The target is a Rieske (2Fe-2S) protein from Bacteroidota.

Target sequence: MERRNFLKGACSLVLAPATLAFLEACSAESATPKKAVNFSIDLSNSTYAALGTVGGVVLQQGVYIVRTSTGYLALSNVCTHEGCAVTYSSGSGRFVCPCHNGIFDQSGAVVSGPPPSALARYTVNVSGNTLSVS

Starting minibinder sequence: ARIKVRPRVIKYRYRRRPGTIIFYLRLRYRYAGIIRYPNTKIIQPIPRRPRPYIRVRVPLRIAGRYYFYDFYIRVRGRPA

Predicted starting complex, target first:
Amino acid sequence: MERRNFLKGACSLVLAPATLAFLEACSAESATPKKAVNFSIDLSNSTYAALGTVGGVVLQQGVYIVRTSTGYLALSNVCTHEGCAVTYSSGSGRFVCPCHNGIFDQSGAVVSGPPPSALARYTVNVSGNTLSVS
Amino acid sequence: ARIKVRPRVIKYRYRRRPGTIIFYLRLRYRYAGIIRYPNTKIIQPIPRRPRPYIRVRVPLRIAGRYYFYDFYIRVRGRPA
């Protein structure tokens, strides 16, 4: 028997409206495409130890992974203004675009400067010590 | 009337996968008669081309405004 008819999407009657509404309503849907990624990291590896603390940030394959109080976010490092790679400053808790001084907070929302929209988000799944980004 | 900010590089770490560099900086500046010594960590990708200095842009919020300071930090070894 094939498992092609997964109930994951059907269970989304409760969640899918929020997910679709988030894509339609919360992100400006600026038509700024994000680079596709698919990778995993091992949270037990000391390379990612910053993610053990709320507010911790690491950069992996063009994606900033942010530890939040409820889990993790995965944010593109591509500035929504002109595509420059943003950097992260722990002293300010901000992502900074070096091209025109755009500033984003840890949720990826624009704080100041010319960026027209938030940093693009990737899906994060955690299973055991494996964090996957897609 | 821009406040002068002096960086001190405490250390930097090179991460091989992906090519990322992390700068640990201690800044020094005077504001309102007080000398301040904040520490900050700057995470950024390593430049694709070898460079003698890496530009590190640091945002500081001083008196309610963001100011941006560019420091050019010499990195020896693998990033060059």

Every structure and binding effect described here is computed, and none is measured.

The first trial makes G19D in a binder loop, where the glycine has no stable contact with the target. The predicted effect on binding is unfavorable, and the starting design remains the reference. The variant cannot be placed reliably on the target. Contacts do not explain this, though the loop may need a backbone shape that glycine adopts more easily than aspartate.

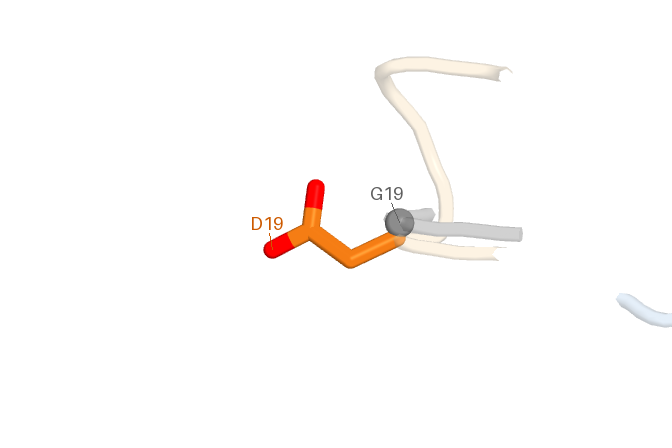
G19D, with no target residue near enough to draw; close-ups show the old side chain in gray, the new one in orange and target residues in blue. Throughout, dashed lines are the polar contacts of just the one model drawn; some don't hold up in repeat predictions, and the text doesn't count them.

Trial 2 makes F68Y in the binder's sixth strand, where the phenylalanine rests against target V96, N101 and I103. Versus the reference, the variant is predicted to bind far worse, so F68 stays. No dependable binding arrangement emerges. Tyrosine adds only a hydroxyl, which suggests that this largely nonpolar patch lacks the room or a hydrogen-bond partner for it.

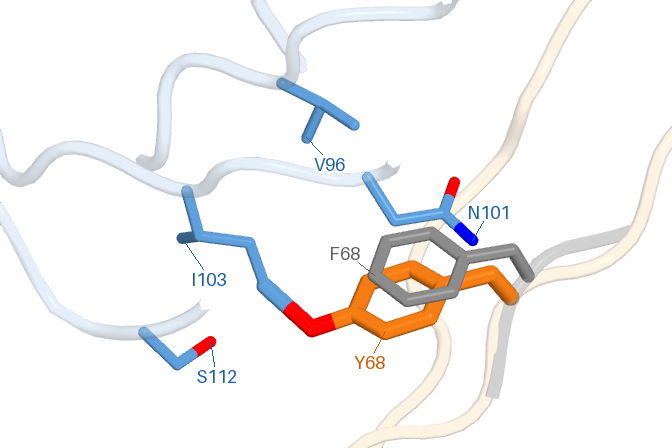
F68Y with target V96, N101, I103 and S112.

Trial 3 makes P45L in the binder's fourth strand, where the proline only grazes target L59 and A85. The modelled hold on the target becomes much tighter, and the variant becomes the reference. L45 settles against A85, while binder P18 loses touch with target Q60 and Q61. Better nonpolar contact could contribute, but so could removing proline, which restricts the backbone and lacks the amide hydrogen that strands use for pairing.

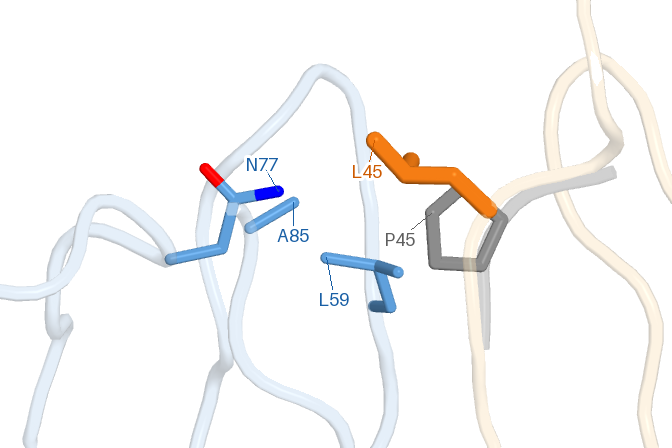
P45L with target L59, N77 and A85.

Trial 4 makes Q44M next door, where the glutamine lies against target T87. In silico this looks like an upgrade, and it is carried forward. M44 still meets T87, and its less polar side chain may suit the threonine's methyl group. Elsewhere, binder R15 gains contact with target T47 and a hydrogen bond to Q60, while binder L45 leaves target A85, so the cause need not be local.

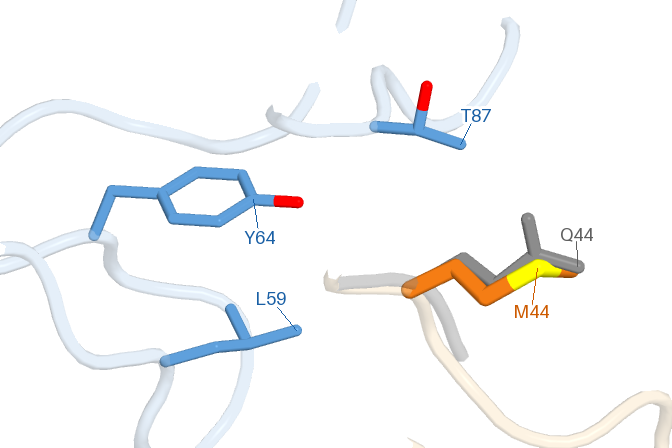
Q44M with target L59, Y64 and T87.

Trial 5 makes K41F in the same strand. The lysine leans on target S90 and hydrogen-bonds to it through its own backbone, including a backbone-to-backbone bond. According to the prediction, the substitution makes the binder far worse at holding the target, and it is dropped. The variant's position on the target becomes uncertain. Phenylalanine could in principle make the same backbone bonds, so its bulky ring may be a poor fit beside this small, polar loop.

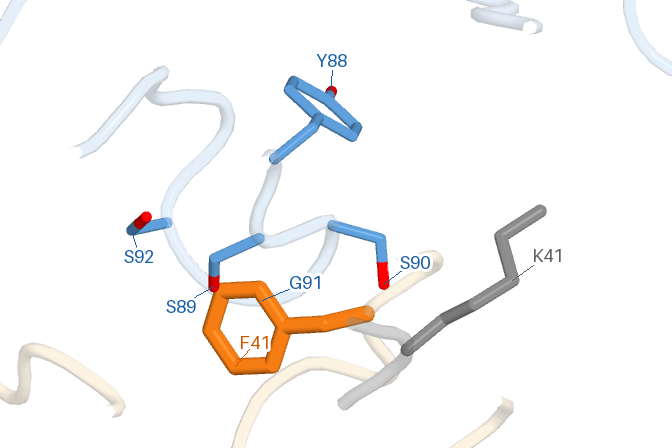
K41F, with the variant laid onto the earlier design's pose, beside target Y88, S89, S90, G91 and S92.

Trial 6 makes Y12A in the binder's first strand, where the tyrosine has no lasting target contact. The computed effect is unfavorable, and Y12 is retained. Alanine makes no lasting contact either, so the interface offers no explanation. Tyrosine favors strands more than alanine does and may support the binder's own fold.

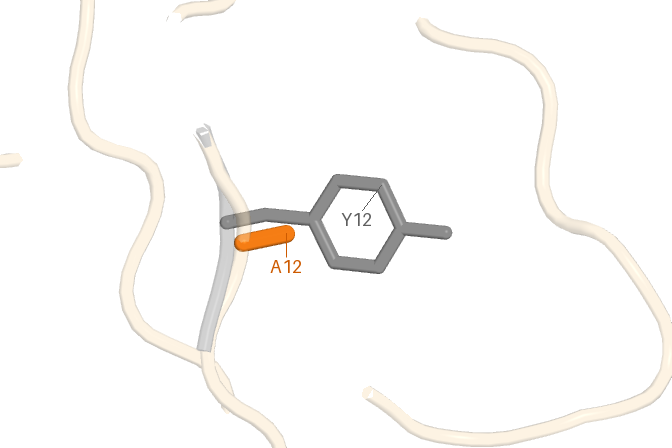
Y12A, with no target residue close enough to be drawn.

Trial 7 makes T40E in the fourth strand, where the threonine hydrogen-bonds to target S89 and the backbone of G91. The variant is predicted to bind better and becomes the reference. E40 keeps those bonds, lies against S89, and adds bonds to the side chain and backbone of target S90. A carboxylate on a longer side chain is probably well placed to accept hydrogen bonds from the loop's hydroxyls and backbone amides.

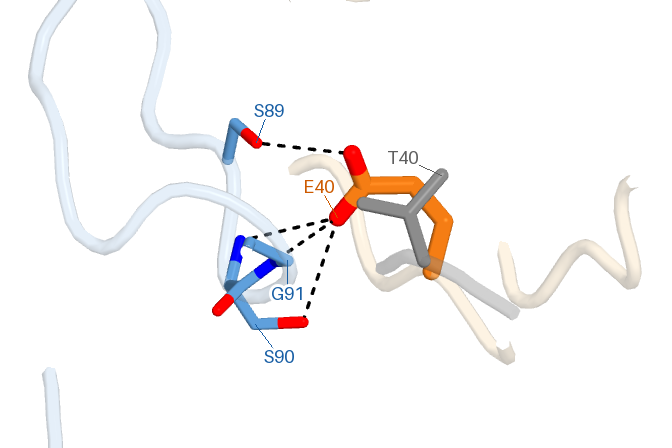
T40E with target S89, S90 and G91.

Trial 8 makes Y66H in the sixth strand, where the tyrosine hydrogen-bonds to target R94 and rests against both R94 and I103. The modelled hold loosens, so the reference stands. H66 keeps no consistent target contact, probably because the shorter, more polar histidine cannot span the same gap. Binder R61 also moves away from the like-charged target R94, but any relief from repulsion does not make up the loss.

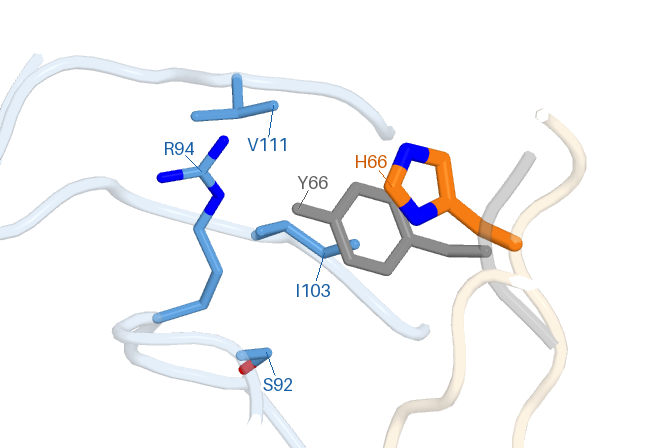
Y66H with target S92, R94, I103 and V111.

Trial 9 makes P59I in the binder's fifth strand, where the proline sits against target S89 and V96. Computationally this looks like a major downgrade, and P59 stays. I59 keeps V96 but trades S89 for S92. Binder Y66 gains target V111, while binder E40 no longer lies against S89 and binder R15 loses target T47 and Q60. These scattered changes suggest that the compact proline sets a local shape that seats the whole binder.

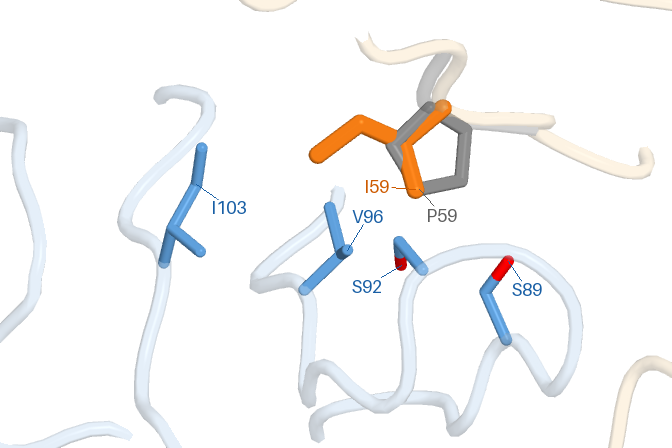
P59I with target S89, S92, V96 and I103.

Trial 10 makes L45S, replacing a leucine that in the current reference touches target L59. The prediction leaves the binder about as good at holding the target as before, and L45 is kept. S45 hydrogen-bonds to target N77 instead, and binder R15 loses its bond to target Q60. Since a small polar residue serves about as well, the gain from P45L may owe more to removing proline than to adding a hydrophobic side chain.

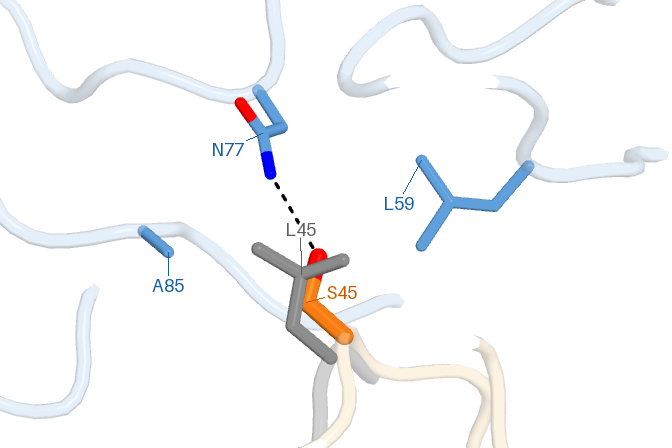
L45S with target L59, N77 and A85.

Trial 11 makes R15L in the first strand, where the arginine touches target T47 and hydrogen-bonds to Q60. There is essentially no predicted effect, and the reference is unchanged. L15 makes no persistent target contact, which suggests that the arginine's contacts are worth little. An exposed hydrogen bond often adds little because water can satisfy the same groups.

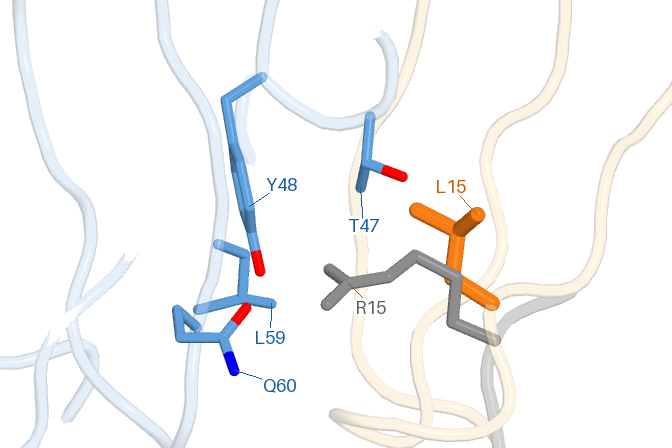
R15L with target T47, Y48, L59 and Q60.

Trial 12 makes R15W, replacing the same arginine beside target T47 and Q60. Versus the reference, the variant is expected to bind about equally well, and it is not adopted. The large ring also finds no stable contact. With such different side chains performing alike, position 15 appears peripheral, and R15's new contacts are an unlikely explanation for the gain from Q44M.

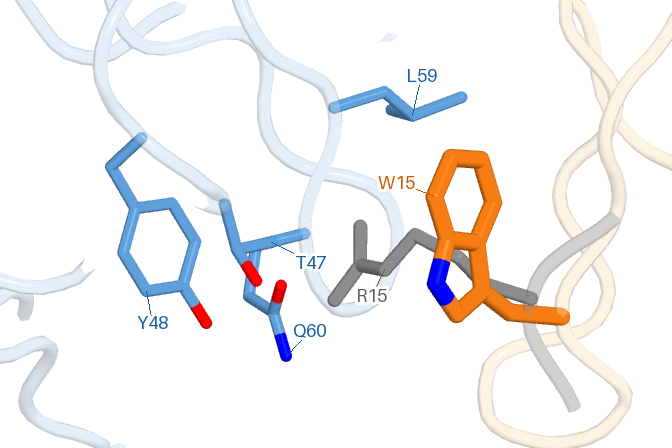
R15W with target T47, Y48, L59 and Q60.

Trial 13 makes P18S in a binder loop, where the proline now touches target Q61. The computed hold is neither noticeably tighter nor looser, so P18 remains. S18 touches the neighboring target Q60 instead. This edge of the interface seems to need neither proline's rigidity nor a particular glutamine as its partner.

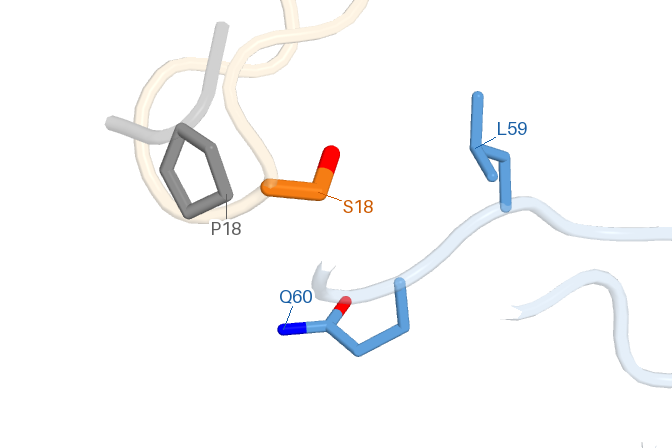
P18S, with the old binder laid onto the new pose, beside target L59 and Q60.

Trial 14 makes I43F in the fourth strand. The isoleucine nestles among target V57, L59, Y64 and Y88, while its backbone hydrogen-bonds to Y64 and to the backbone of Y88. In silico this looks like a severe downgrade, and it is set aside. F43 preserves the hydrogen bonds, but its side chain meets only Y88. Binder L45 also loses target L59, and binder R15 loses target T47. The hydrophobic pocket probably fits a branched aliphatic side chain much better than a large, flat ring.

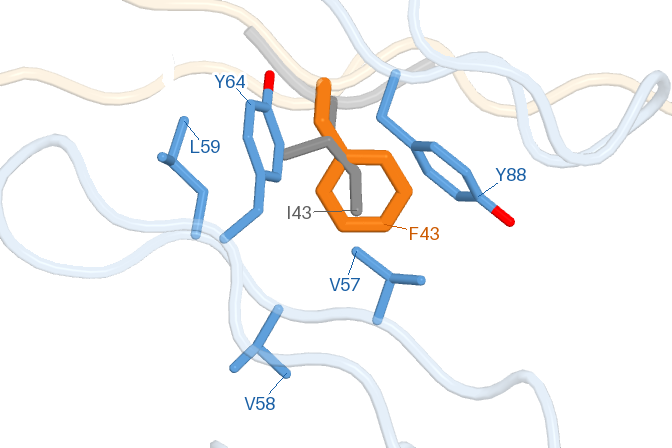
I43F with target V57, V58, L59, Y64 and Y88.

Trial 15 makes E40S, replacing the glutamate that hydrogen-bonds along target S89, S90 and G91. According to the prediction, the binder becomes far worse at holding the target, so E40 stays. No reliable placement is found. Serine is probably too short to bridge the loop as glutamate does. The original threonine is also short yet makes some of these bonds, perhaps because its branched side chain steadies the strand.

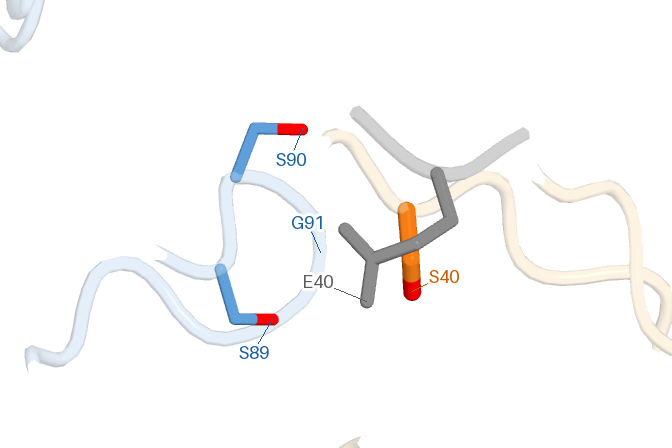
E40S with target S89, S90 and G91.

Trial 16 makes F68T, replacing the ring that covers target V96, N101 and I103. The predicted effect is strongly unfavorable, and F68 is retained. T68 touches and hydrogen-bonds to N101 but reaches neither V96 nor I103. Binder R57 and Y66 pick up target V96 and V111, respectively, while binder E40 loses a bond to target S90. Taken with F68Y, this suggests that the patch needs broad nonpolar cover without an added hydroxyl.

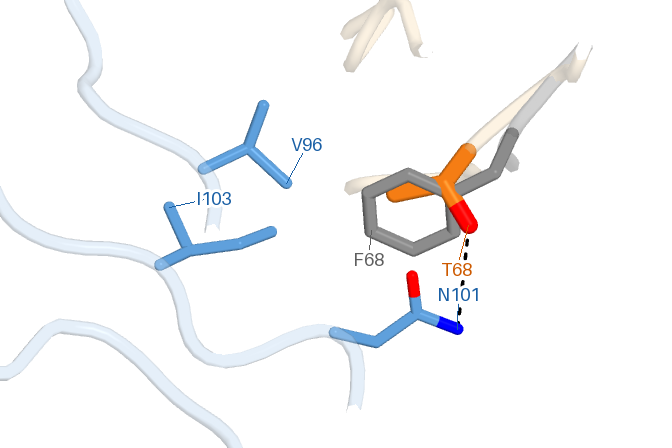
F68T with target V96, N101 and I103.

The best design overall is the reference from trial 7, carrying P45L, Q44M and T40E. It is predicted to bind far better than the starting design, with a confidently modelled interface.

Final sequence: ARIKVRPRVIKYRYRRRPGTIIFYLRLRYRYAGIIRYPNEKIIMLIPRRPRPYIRVRVPLRIAGRYYFYDFYIRVRGRPA

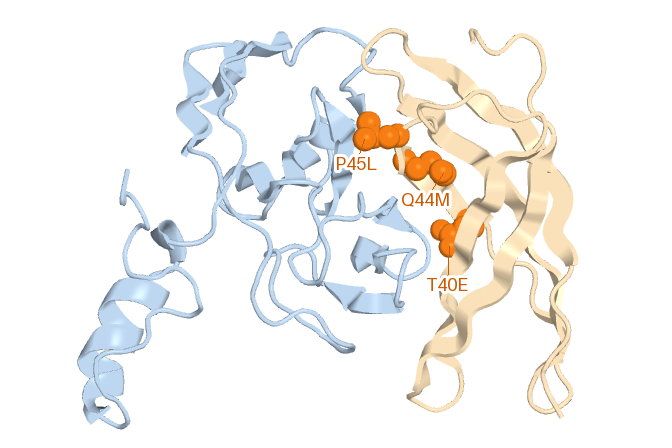
The final complex, with the target in pale blue, the binder in pale orange and the side chains that differ from the start as orange spheres.

The predictions favor a binder whose fourth strand pairs with the target backbone at Y88 and S90. Along that strand, they favor glutamate at 40 for the target's S89 to G91 loop, lysine over a bulky ring at 41, and isoleucine at 43 for the pocket formed by target V57, L59, Y64 and Y88. Methionine is preferred to glutamine at 44, beside target T87. At 45, leucine and serine both serve, and proline is best avoided.

On the neighboring patch, the predictions favor binder P59 against target S89 and V96, binder Y66 reaching target R94 and I103, and binder F68 covering target V96, N101 and I103. Binder R57 also hydrogen-bonds to target N101 and the backbone of P98, though its importance is untested. Binder positions 15 and 18 tolerate the changes tried, whereas Y12 and G19 are worth keeping despite having no stable target contact. The predictions argue against aromatic bulk at 41 or 43, shorter side chains at 40, 66 or 68, isoleucine at 59, and a hydroxyl on the ring at 68.